# Substitutions in a minibinder against a GIY-YIG domain-containing protein

The target is a GIY-YIG domain-containing protein.

Target sequence: MNCKNTPTQRKRRTDRNHAIYELFCEVTGESYIGLTVVSGTALSSVRGRFNRHLSRANTESKDWNLCEALRTYGREGFTPYLLEVVRGKTAAHARERELTAIMKPALNTL

Starting binder sequence: QSKRISPEAIKEAIAFRELFKAKLKAVKKYAEDNGFSENERRKALAAFRADMREEMMALIEYYEAQQ

Folding the sequences together gives this model.
């Protein structure tokens, strides 16, 4: 019979909130859906992620549809939106795939 | 802090994006059919963007009210 008087405090899993966001191109009506770890507020995390997309648009080899649009239309051509906050990496990635399948964003490269 | 976009909000977001593209195409065709100058075309597209931004802000308020 297992003794129940030896429980080890389970280490807190590092579950982070993740923001699922949209980058909407106001020139074309096309969208990109992405995911970022929340650091601070969800909205500030999305804005930070957007700034990184912009800064890397000339050099990034992935997300080439988004990068091309960012190079063409610039910061002023896009509006970032917070769609959801999801706790946990696995759940967040699953939800991102679900929203991408539903919304079919043209700027996602798949 | 757990927020989830409703299925209704998703449908409205999709519908807005389709409407945006359709109206953009119509504005461009109207400008072409009527021989707009470069200045007139730029003005028409700027007005279109302002109108669509207003509608988009209304949708954002709806999303935030659902959260």

All structures and binding effects described here are computational predictions, not measurements.

## K3Y and K21M

The variant combining K3Y, in the binder's N-terminal loop, with K21M, in helix 1, scores below the starting design. Y3 keeps the backbone hydrogen bond to target V85 and adds packing against L83. Binder K21 only grazes target T28 and G29, whereas M21 rests against G29 and E30. These added contacts do not explain the decline, and the starting design remains the current lead.

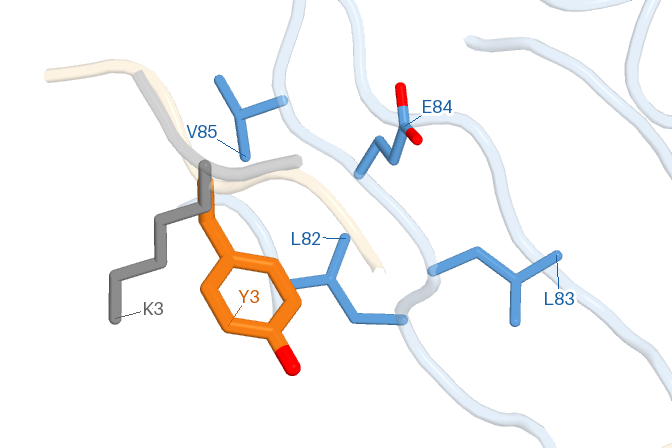
K3Y near target L82, L83, E84 and V85, with the old side chain in gray, the new one in orange and target residues in blue. Only one of the repeated predictions is pictured each time, with dashes for its possible hydrogen bonds; the description keeps to bonds found in a majority of the models.

## A13G and K21R

Together, the helix 1 substitutions A13G and K21R score level with the current lead. Glycine gives up the marginal contact of A13 with target M103, while R21 packs against target G29 and hydrogen-bonds to its backbone. Glycine tends to destabilize helices and might offset that gain, or both changes may matter little. Neither is kept.

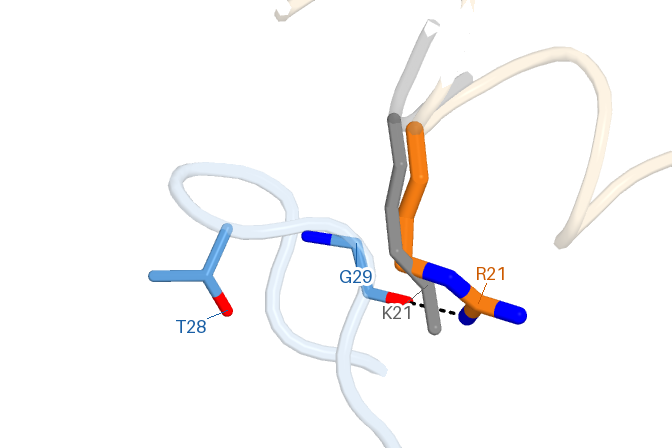
K21R beside target T28 and G29.

## R49H

R49H, in helix 2, is computed to be unfavorable and is not retained. R49 packs against target E26, forms a salt bridge with it and hydrogen-bonds to the backbone of E76. H49 instead bonds to the E26 backbone and touches V27. The shorter, mostly neutral histidine probably complements this acidic site less well.

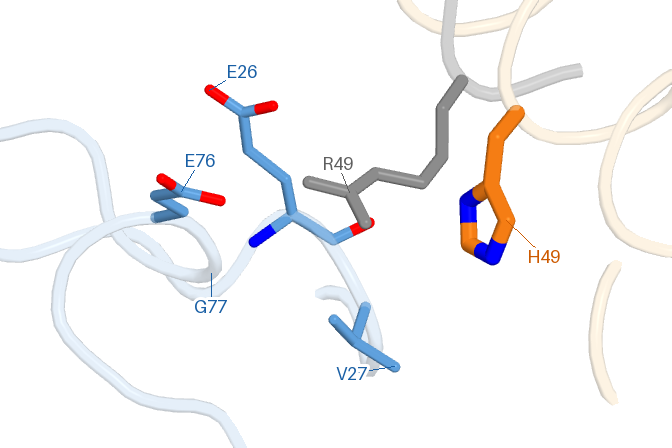
R49H with target E26, V27, E76 and G77.

## R17L and I60M

With R17L in helix 1 and I60M in helix 2, the binder is predicted to bind far worse, and the pair is dropped. In the current lead, R17 forms a salt bridge with target E22 and lies against F24, while I60 packs against target Y81. The variant cannot be placed reliably on the target. Leaving E22 without a polar partner is a plausible cause, although I60M may contribute.

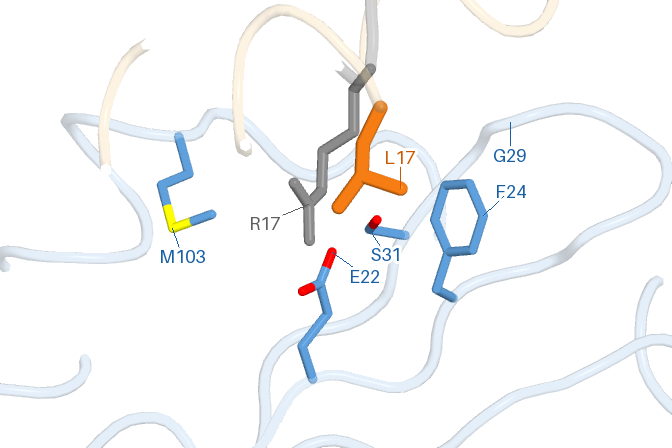
R17L, with the variant overlaid on the earlier design's pose, near target E22, F24, G29, S31 and M103.

## I5D and R17Y

Pairing the loop substitution I5D with R17Y scores far below the current lead, which stands. No dependable binding pose emerges. Binder I5 normally packs against target E84 and hydrogen-bonds to it through the main chain, so aspartate would bring like charges together. Tyrosine at position 17 also removes the charge that pairs with target E22. Either change could be responsible.

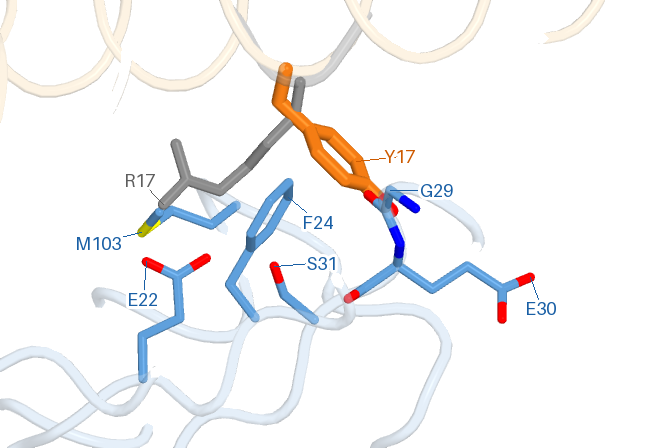
R17Y, superimposed on the earlier design's pose, with target E22, F24, G29, E30, S31 and M103.

## I60V

I60V is computed to be roughly neutral and is not carried forward. Valine packs against target Y81 as isoleucine does, suggesting that a slightly smaller branched side chain suffices here. Binder Q1 also picks up contacts with target T41 and A42, with no evident net benefit.

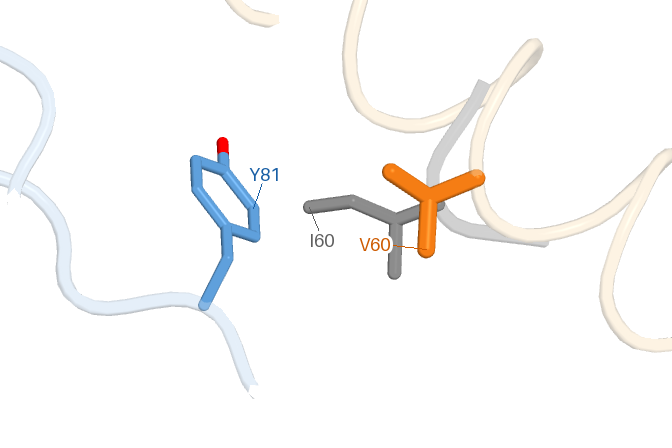
I60V next to target Y81.

## I60F

The I60F variant is predicted to bind worse, so isoleucine stays. F60 still meets target Y81, and binder R49 gains contact with target V27, so the contacts offer no clear explanation. Given that valine is tolerated, the site may suit a compact aliphatic group better than a bulky ring.

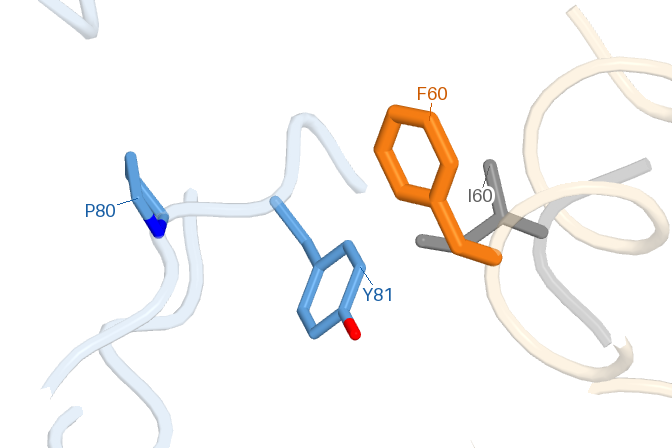
I60F alongside target P80 and Y81.

## M56K

M56K, in helix 2, scores above the current lead and replaces it. Methionine packs against target F24 and Y81. Lysine preserves this packing and adds a salt bridge to target E22. Binder R17 leaves E22 and F24 to hydrogen-bond with the backbone of target M103, and binder I14 loosens its contact with target I102.

Lysine probably suits this site because its hydrocarbon stem can lie against the aromatic rings while its charged tip reaches the glutamate.

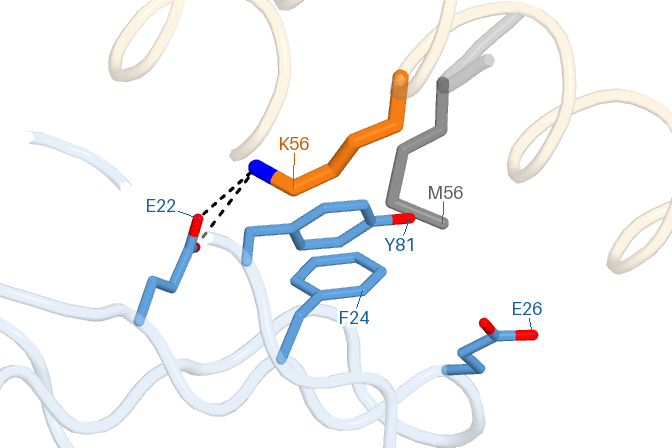
M56K among target E22, F24, E26 and Y81.

## F16V

The helix 1 substitution F16V is computed to be strongly unfavorable and is discarded. In the current lead, F16 packs against target F24, whereas the valine variant has no trustworthy pose. Valine is shorter and a poorer helix former, so the loss may reflect missing aromatic packing, a less stable helix or both.

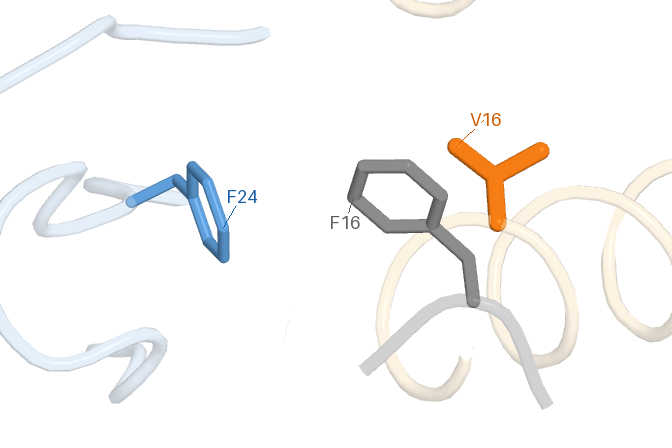
F16V and target F24.

## I14F

I14F, also in helix 1, is predicted to bind far worse and is not adopted. I14 only brushes target I102 and M103, while F14 packs against M103. Elsewhere, binder K3 loses contact with target L82. These modest changes do not account for so large a drop, though the ring may be hard to accommodate beside the target helix.

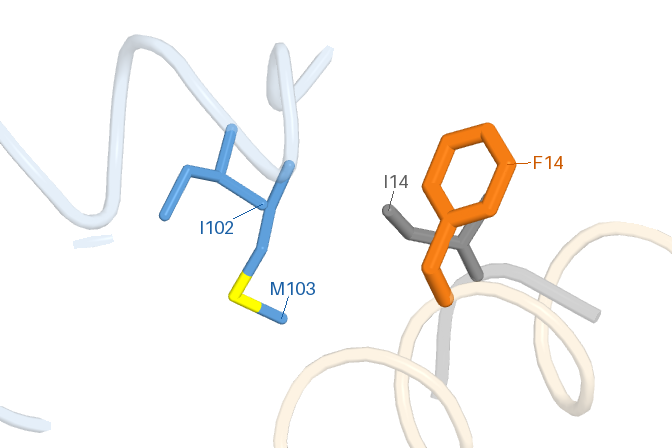
I14F facing target I102 and M103.

## R17H

R17H scores about the same as the current lead, and arginine is retained. The arginine's hydrogen bond to the target M103 backbone gives way to histidine bonds with E22 and the G29 backbone, plus packing against F24. With binder K56 now pairing with target E22, position 17 apparently does not need a full positive charge. The earlier leucine and tyrosine variants lacked K56 and each carried a second substitution, so they are not directly comparable.

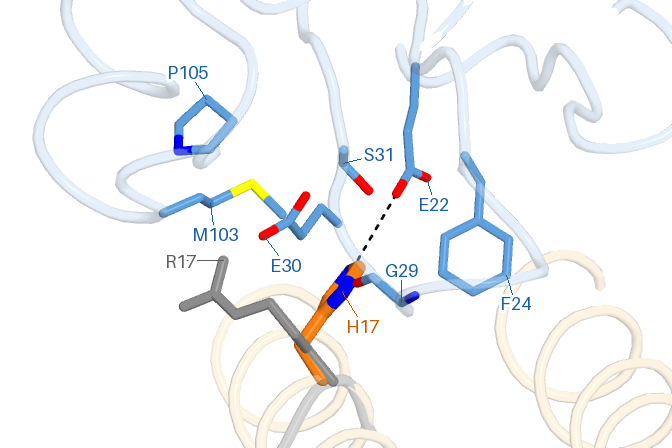
R17H surrounded by target E22, F24, G29, E30, S31, M103 and P105.

## K21P and R53Q

Combining K21P in helix 1 with R53Q in helix 2 is computed to be highly unfavorable, and both are dropped. In the current lead, K21 makes only glancing contact with target T28 and E30, and R53 forms a salt bridge with target E26. The variant's position on the target is uncertain. Proline likely disrupts helix 1, and glutamine removes a charge pair, but their effects cannot be separated.

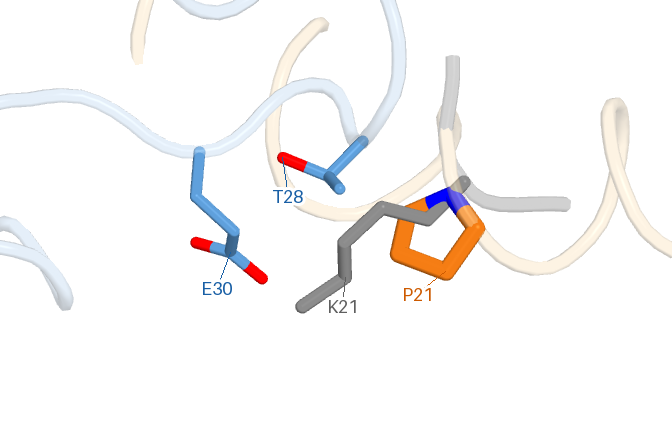
K21P, with the variant laid over the earlier design's pose, near target T28 and E30.

## K3I and R53H

The variant carrying K3I and R53H is predicted to bind better and becomes the current lead. I3 keeps the backbone hydrogen bond to target V85, while its packing shifts from L82 and V85 to E84 and V85. H53 packs against target E26 and hydrogen-bonds to it in place of the arginine salt bridge. Binder R4 also stops packing against the like-charged target R95.

Isoleucine favors extended backbones and may help the loop pair with the target strand, but neither substitution can be credited alone. The result does suggest that a salt bridge from position 53 is dispensable.

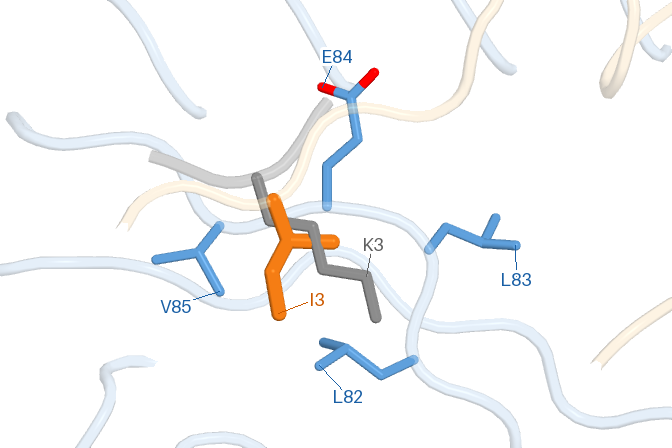
K3I along target L82, L83, E84 and V85.

## S2E and I5L

Two further loop substitutions, S2E and I5L, together score above the current lead and are both carried forward. S2 has no persistent target contact, whereas E2 packs against target V86 and R87 and hydrogen-bonds to the R87 backbone. L5 keeps the contacts of I5 with target E84, adds packing against L83 and gains a main-chain hydrogen bond to R95.

A salt bridge between binder K21 and target E30 is lost. More extensive contact along the target strand probably outweighs this, although the share due to each substitution is unknown.

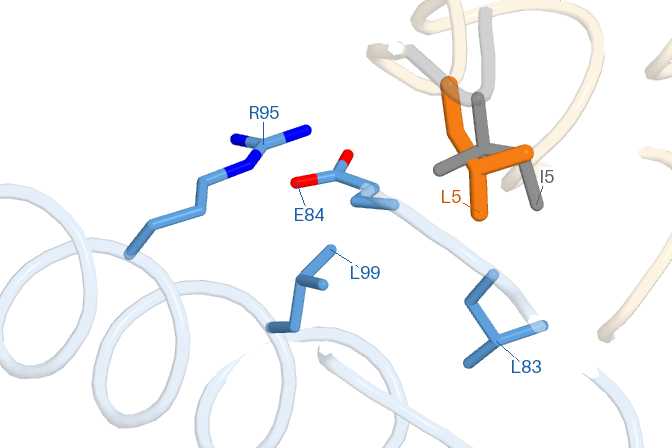
I5L with target L83, E84, R95 and L99.

## F20S and K56Y

F20S in helix 1 plus K56Y in helix 2 scores far below the current lead, and neither is kept. Binder F20 normally covers target F24, V27, T28 and G29, a surface too broad for serine. Tyrosine at position 56 removes the charge that pairs with target E22. No credible pose is obtained, so these explanations remain tentative.

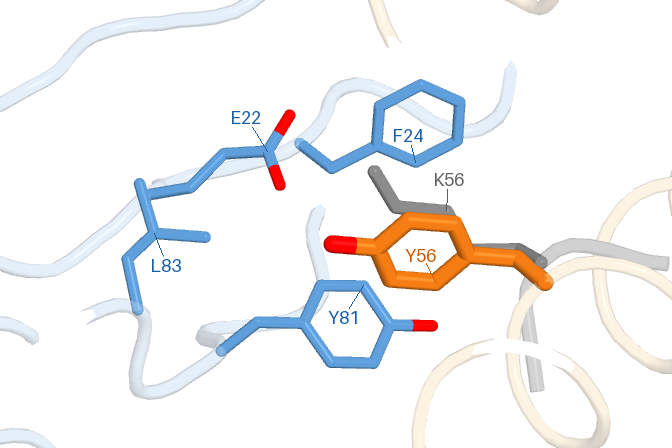
K56Y, with the variant placed on the earlier design's pose, near target E22, F24, Y81 and L83.

## K56Y

On its own, K56Y is predicted to bind far worse, and lysine stays. Y56 still packs against target F24 and Y81, but a hydrogen bond replaces the salt bridge to E22, and binder I3 loses its packing against target E84. Lost charge and added bulk may both matter, since lysine outperforms the neutral methionine as well as the rigid tyrosine. This substitution suffices for a large drop, leaving the cost of F20S unresolved.

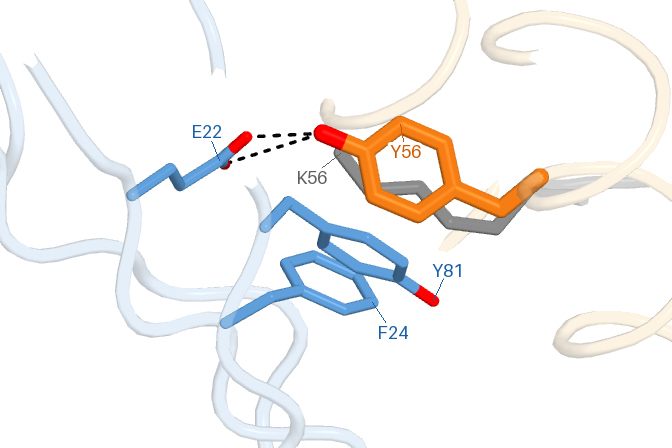
K56Y against target E22, F24 and Y81.

## Final design and target preferences

The best design carries S2E, K3I, I5L, R53H and M56K. It scores far above the starting design, and its interface is predicted with confidence.

Final binder sequence: QEIRLSPEAIKEAIAFRELFKAKLKAVKKYAEDNGFSENERRKALAAFRADMHEEKMALIEYYEAQQ

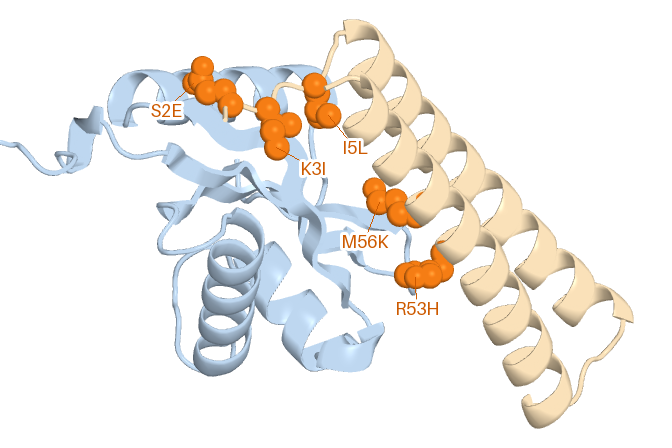
The whole final complex, with the target in pale blue, the binder in pale orange and side chains that differ from the start as orange spheres.

The predictions favor an N-terminal loop that runs along target L83 to R87, with backbone pairing between binder position 3 and target V85. Glutamate at position 2 and aliphatic residues at 3 and 5 suit this arrangement, although each was introduced as part of a pair. Nearby, binder I10 supplies hydrophobic packing against target L99 and M103.

Target F24 and Y81 form an aromatic patch next to the acidic E22. The favored binder residues here are phenylalanine at 16, a compact branched side chain at 60 and lysine at 56, which combines packing with a salt bridge. Binder F20 and M57 extend the hydrophobic cover. Around target E26, arginine is preferred to histidine at binder position 49, whereas a hydrogen-bonding histidine is accommodated at 53. Position 17 accepts arginine or histidine when K56 is present.

The predictions argue against larger aromatic side chains at binder positions 14, 56 and 60, and against valine at 16. Proline within helix 1, aspartate beside target E84 and leaving target E22 without a charged partner also appear risky, though the evidence for these comes largely from paired substitutions.